Target: lumazine-binding protein from Flavobacteriaceae

Target sequence: MYRFKFTLFIALFLSISLMSQNEENEVVEITKTVQNYYDGYIYRDISKLNKAFDTVHGTMKVPIKQNNNITGYKNVYFKDILPIWGNRKKLENRILENCALTILNIDIVDATIASSKISMKVEDITYIDILSLEKINNSWRITNKIYVTRN

Starting minibinder: MVIIRVEVRGLRPPNPFLRIVRLIDPDTDELILVRIAVVPLPRDENGNRIGLVGVVEKRTDPKTGKTTTRLRVWQVELDDDGNVVIDIEV

The predicted pose of the binder on its target:
Amino acid sequence: MYRFKFTLFIALFLSISLMSQNEENEVVEITKTVQNYYDGYIYRDISKLNKAFDTVHGTMKVPIKQNNNITGYKNVYFKDILPIWGNRKKLENRILENCALTILNIDIVDATIASSKISMKVEDITYIDILSLEKINNSWRITNKIYVTRN
Amino acid sequence: MVIIRVEVRGLRPPNPFLRIVRLIDPDTDELILVRIAVVPLPRDENGNRIGLVGVVEKRTDPKTGKTTTRLRVWQVELDDDGNVVIDIEV
Repeated sequence: MYRFKFTLFIALFLSISLMSQNEENEVVEITKTVQNYYDGYIYRDISKLNKAFDTVHGTMKVPIKQNNNITGYKNVYFKDILPIWGNRKKLENRILENCALTILNIDIVDATIASSKISMKVEDITYIDILSLEKINNSWRITNKIYVTRN
Repeated sequence: MVIIRVEVRGLRPPNPFLRIVRLIDPDTDELILVRIAVVPLPRDENGNRIGLVGVVEKRTDPKTGKTTTRLRVWQVELDDDGNVVIDIEV
């Protein structure tokens, strides 16, 4: 319900805003990429994960902690982590009902590069991601992810 | 860098706020066309008034005529009267 609400708000905004059809298409396509990430993650769908990410060079930064302090970040390639996410045990329906995607912002430059802040709620854990996206072969791909976890 | 300050007053459904700003970047002489919309949204889960901001920026190089674009979309909180001040960096 909430994810549909955000998509509705974007569509409403674009219909009454000063945006051209081309800008509307880029927002819609980025939203689809983020939706594929979310759906791939919660449903363990490797195919959707591979559509959402740059699996050639894309990375995420995973905090390295010592004594509850971040001392650095480990660079993790999506080509390595996506199969791990996709091979996890399937979530039960009761947990899926507590999952939600919220797109908090989108920022697009020249229909070429973008960023988006999102919230992914998975059961009792909320991930706040800041994503970098690039248009690669006319398809928007997530090329970098940094994140925090909220419980 | 140019900052556009937009003061939105009494925003309420169904009426959006719409603004077009034309200016010259003092550092680059580029023509900047900025289209701004703020759409009122249903209250959030805490009862806050909220709006969805969209900003389309087009910059034109006066010597070559080449253009660049930027599109931003985000949420803002409104006060109880439907007011907000938005600073847009272009």

All structures and binding effects described here are computed predictions, not experimental measurements.

Q: The first step mutates T68, which sits on the binder's fifth strand against target D110. Is predicted binding worse or better with T68S?

A: Better, so S68 is kept. Serine retains the hydroxyl, drops a methyl group and only grazes D110. The contacts alone do not explain the gain.

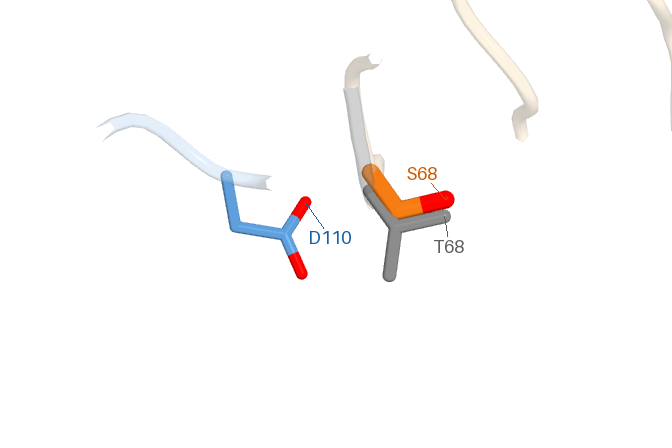
T68S beside target D110, with the old side chain gray, the new one orange and target residues blue. Throughout, dashed lines are the polar contacts of just the one model drawn; only those that persist from model to model count as bonds in the text.

Q: Binder R35, on the third strand, brushes target L18, and the loop residue E45 rests on target Y2. True or false: R35L with E45L would outperform the best design so far in modelled binding.

A: False, it would underperform, and both are dropped. L35 meets target I16, while L45 makes no lasting contact. The binder moves, separating its P16 from target I16 and its A37 and V39 from target F13. Either mutation could be responsible.

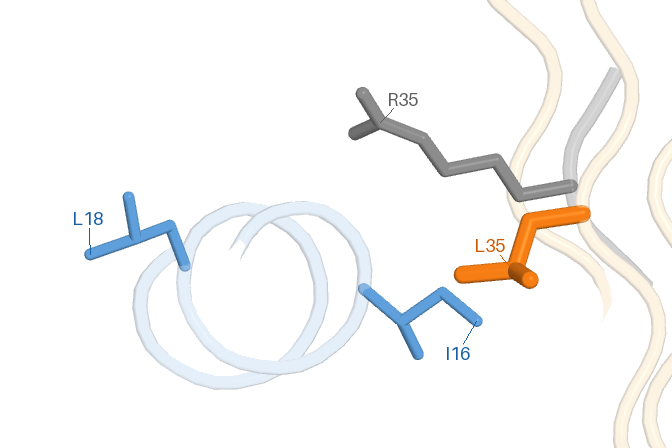
R35L with target I16 and L18.

Q: Binder V73, on the fifth strand, shares a backbone hydrogen bond with target I106. Is V73Q predicted to make the binder less effective?

A: Yes, far less effective, so valine stays. The variant cannot be placed reliably on the target, leaving its contacts unknown. A polar amide probably suits this hydrophobic neighborhood poorly.

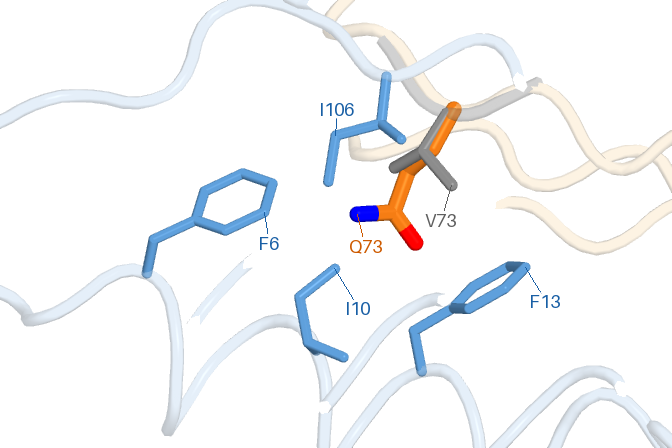
V73Q laid onto the earlier design's pose, with target F6, I10, F13 and I106.

Q: The binder's loop residue L41 lies against target F9, and its fifth-strand R70 forms a salt bridge with target D107. Is computed binding worse or better with L41F and R70L?

A: Far worse, and neither is kept. F41 contacts target A11 instead of F9, and L70 merely skims target I108 and V109. Binder P16 and V39 both lose target I16. The missing salt bridge is a plausible cost, but the bulkier loop residue may also contribute.

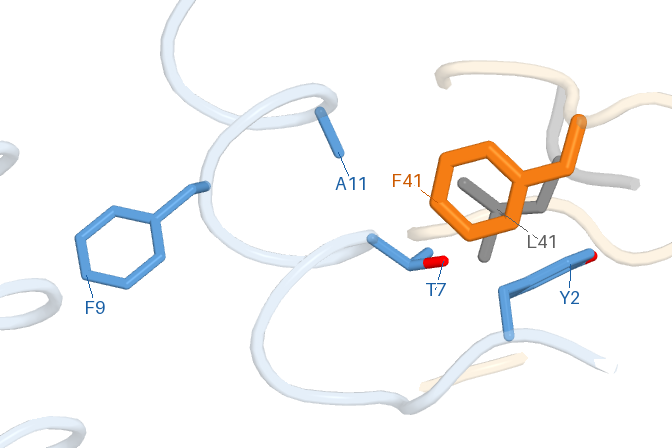
L41F with target Y2, T7, F9 and A11.

Q: Binder E57, on the fourth strand, has no consistent target contact. L71, on the fifth, touches target M19, E23, V27 and I108, and bonds to the I108 backbone. True or false: E57T with L71I would beat the best design so far in predicted binding.

A: True, and both carry forward. T57 likewise finds no regular partner. I71 keeps target E23, I108 and the backbone bond but gives up M19 and V27, and binder V73 now reaches V27. Isoleucine branches close to the backbone, which may steady the strand, though this step cannot divide the credit.

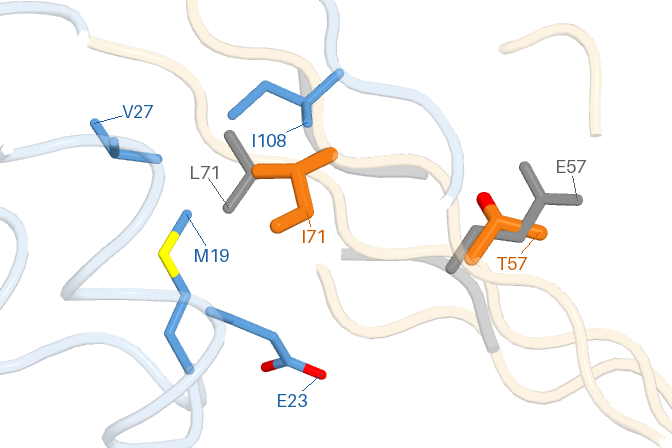
L71I and E57T, with target M19, E23, V27 and I108.

Q: Binder G54, on the fourth strand, makes only glancing contact with target F13. Is G54L expected to weaken binding?

A: No, it is about equally effective, and glycine stays. L54 reaches target F13, L18 and M19, and binder A37 trades target S17 for L18. However, binder I20 loses target L18 and binder V56 loses target E23, so gains and losses may cancel.

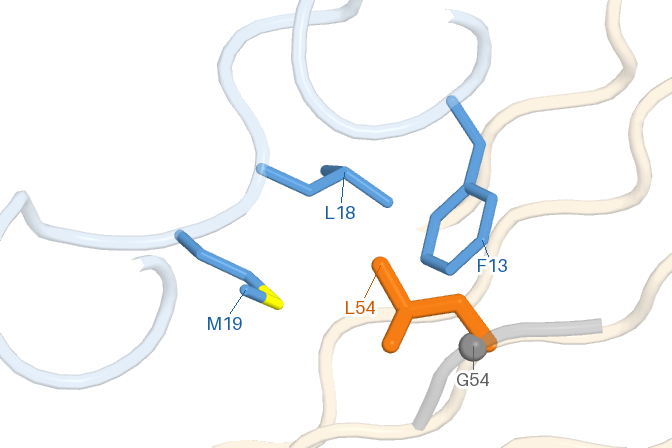
G54L with target F13, L18 and M19.

Q: Binder R70 pairs its charge with target D107. Is modelled binding worse or better with R70K?

A: Worse, so arginine remains. Lysine is also positive, but it only brushes target D107 and I108, and binder L52 loses target F6 and I10. Arginine's longer reach and broad charged tip probably hold the salt bridge in a way that lysine does not.

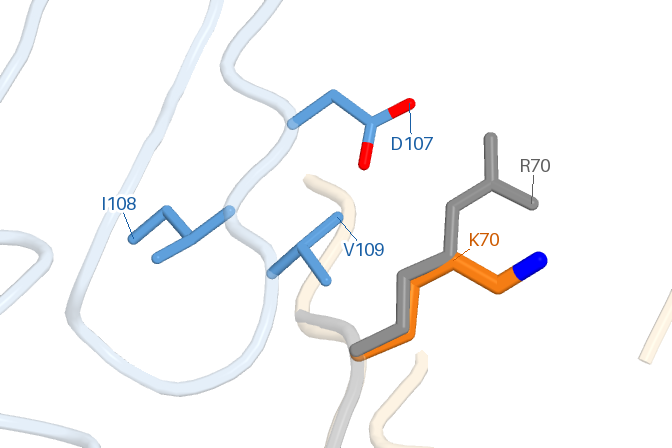
R70K with target D107, I108 and V109.

Q: Binder V73 now touches target V27 as well as bonding to the I106 backbone. True or false: V73Y is predicted to outperform the best design so far.

A: False, it underperforms and is set aside. Y73 keeps both interactions and adds target F13 and M19, but binder A37 loses target S17 and binder L52 loses target F6 and I10. The rigid ring or its hydroxyl may fit this hydrophobic patch badly.

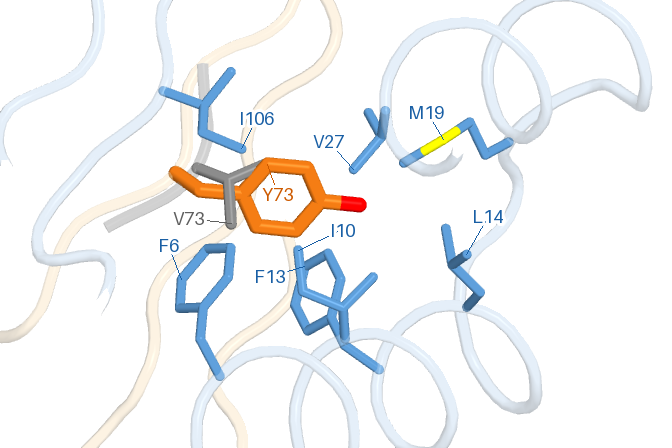
V73Y among target residues including F13, M19, V27 and I106.

Q: Starting from that same valine, with its contacts to target V27 and the I106 backbone, does V73L make the binder less effective in the predictions?

A: No, more effective, and L73 is adopted. It keeps the backbone bond and nestles against target F13, M19, V27 and I106. Binder L52 again loses target F6 and I10, so that loss alone is unlikely to explain the tyrosine result. Leucine seems to fill the space better than valine, without tyrosine's bulk or glutamine's polarity.

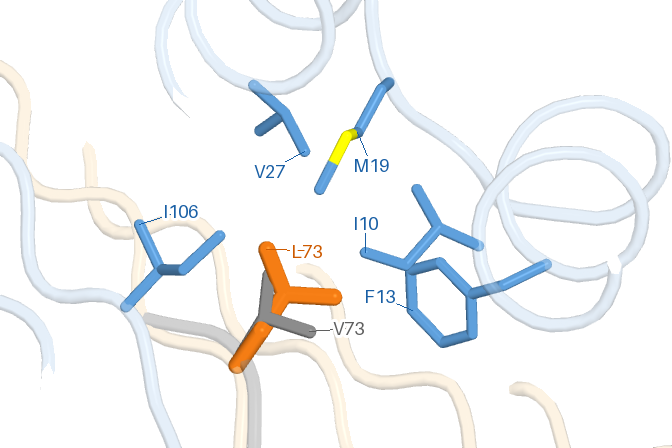
V73L with target I10, F13, M19, V27 and I106.

Q: Binder G54 grazes target F13, while binder I71 touches target E23 and I108 and bonds to the latter's backbone. Is predicted binding worse or better with G54L and I71M?

A: Far worse, and both are discarded. L54 meets target M19, and M71 adds target V27 to the existing contacts. The binder repositions: its R35 gains target M19 but loses a hydrogen bond to the L18 backbone, and its P16 and I20 lose target I16 and L18, respectively. G54L was neutral earlier, which casts suspicion on methionine, but L54 might also compete with the newer L73 for space.

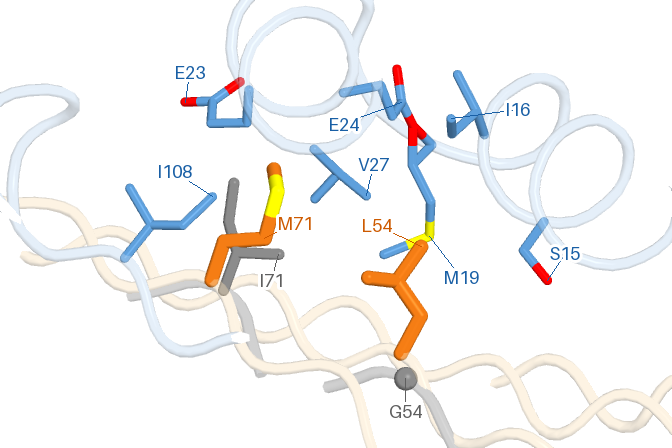
I71M and G54L, with target residues including M19, E23, V27 and I108.

Q: Binder I71 rests on target E23 and I108, and binder L73 on target F13, M19, V27 and I106. True or false: reverting both, with I71L and L73V, would improve computed binding over the best design so far.

A: False, it would fall far short, so neither reversion is kept. Both backbone bonds survive and L71 regains target M19 and V27, but V73 loses leucine's packing. Binder R35 loses its bond to target L18 and its salt bridge with target E23, and binder A37 leaves target S17. Both mutations may contribute.

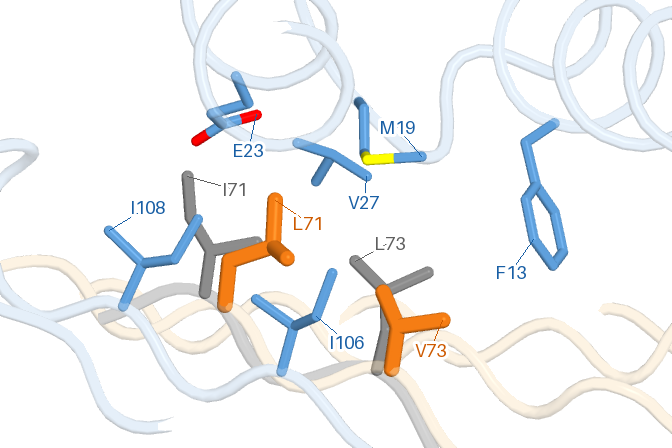
I71L and L73V, with target F13, M19, E23, V27, I106 and I108.

Q: Binder I71 still lies against target E23 and I108, and L73 fills the patch around target F13 and V27. Are I71V and L73Y together predicted to make the binder less effective?

A: Yes, far less, and the pair is rejected. V71 keeps isoleucine's partners. Y73 retains the backbone bond to target I106 but no longer packs against that residue, and binder A37 loses target S17. Tyrosine's earlier showing suggests it bears some of the cost, leaving valine's share unknown.

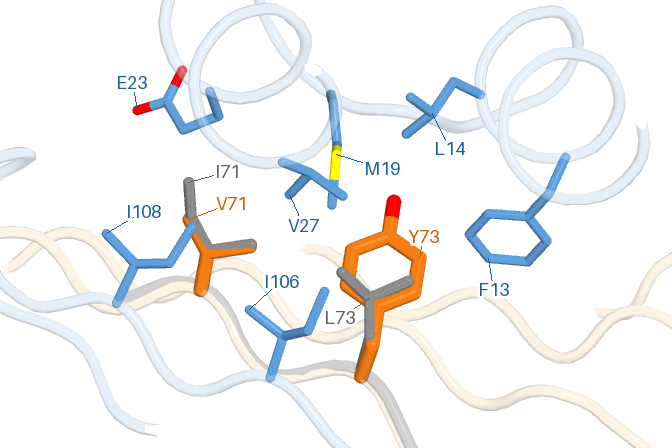
L73Y and I71V, with target residues including F13, E23, I106 and I108.

Q: This step changes only binder I71, the neighbor of target E23 and I108. Is modelled binding worse or better with I71L?

A: Far worse, so isoleucine stays. L71 keeps those partners and the backbone bond and adds target M19 and V27, yet binder R35 again loses its links to target L18 and E23. Leucine's shape may disturb this polar network, at a cost that its extra contacts cannot repay.

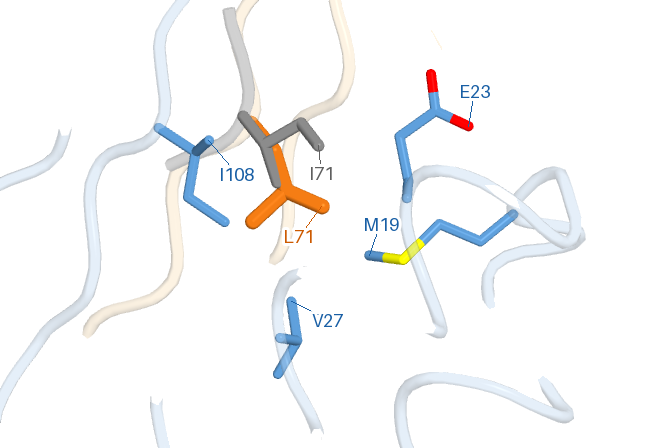
I71L with target M19, E23, V27 and I108.

Q: Threonine branches like binder I71 but would bring a hydroxyl to its place beside target E23 and I108. True or false: I71T would surpass the best design so far in predicted binding.

A: False, it would underperform, and I71 remains. T71 keeps target I108 and the backbone bond but exchanges target E23 for M19, and binder R35 loses its salt bridge to E23. The setback is smaller than with leucine, suggesting that early branching helps but that size and hydrophobicity matter too.

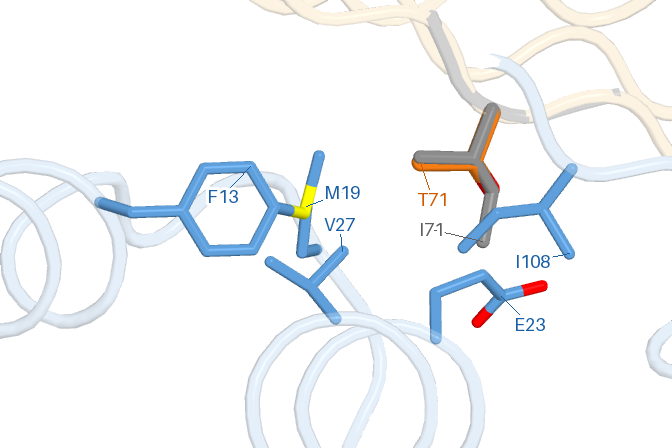
I71T with target F13, M19, E23, V27 and I108.

Q: Binder W74, on the fifth strand, leans on target N105. Is W74H expected to make binding less effective?

A: Yes, far less effective, and tryptophan is retained. No dependable arrangement of the complex emerges, so the new contacts are unknown. Histidine's smaller, more polar ring may give this end of the strand too little support.

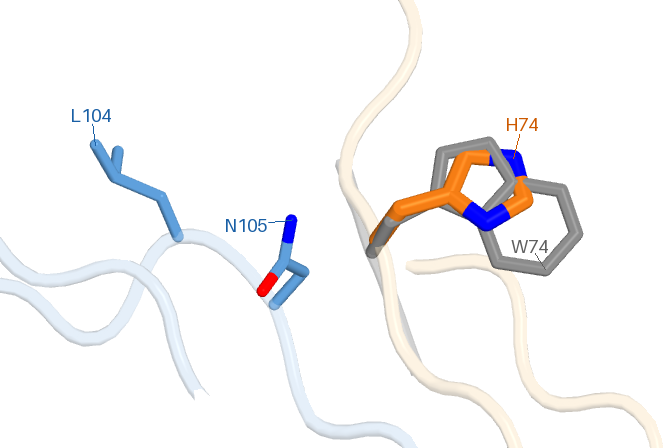
W74H laid onto the earlier design's pose, with target L104 and N105.

Q: Which design is best overall?

A: The one carrying E57T, T68S, L71I and V73L. It is predicted to bind far better than the start, with a confidently modelled interface.

Final sequence: MVIIRVEVRGLRPPNPFLRIVRLIDPDTDELILVRIAVVPLPRDENGNRIGLVGVVTKRTDPKTGKTSTRIRLWQVELDDDGNVVIDIEV

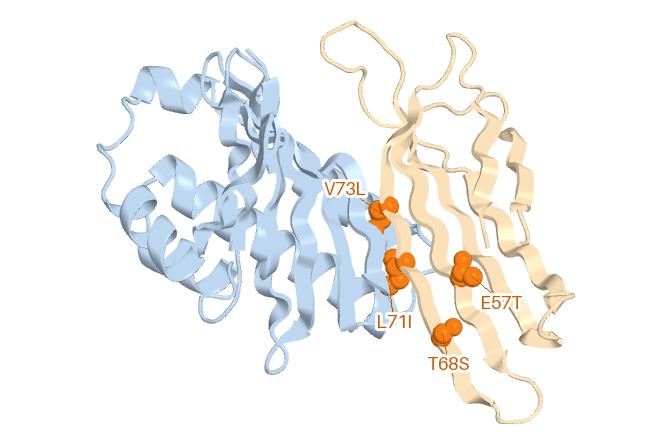
The whole final complex, with the target pale blue, the binder pale orange and side chains that differ from the start as orange spheres.

Q: What does this target want from a binder?

A: The predictions favor a strand whose positions 69, 71 and 73 form backbone hydrogen bonds with target D110, I108 and I106. Along it, they prefer arginine at 70 for target D107, isoleucine at 71 against target E23 and I108, leucine at 73 among target F13, M19, V27 and I106, and tryptophan at 74 on target N105. Serine does better than threonine at 68.

Beside that strand, the favored design covers target F9, F13 and I16 with nonpolar side chains, while binder R35 holds the target's L18 backbone and joins binder K58 in pairing with target E23. The predictions argue against lysine at 70, leucine or threonine at 71, glutamine or tyrosine at 73 and histidine at 74, and against adding local contacts at the expense of the R35 network.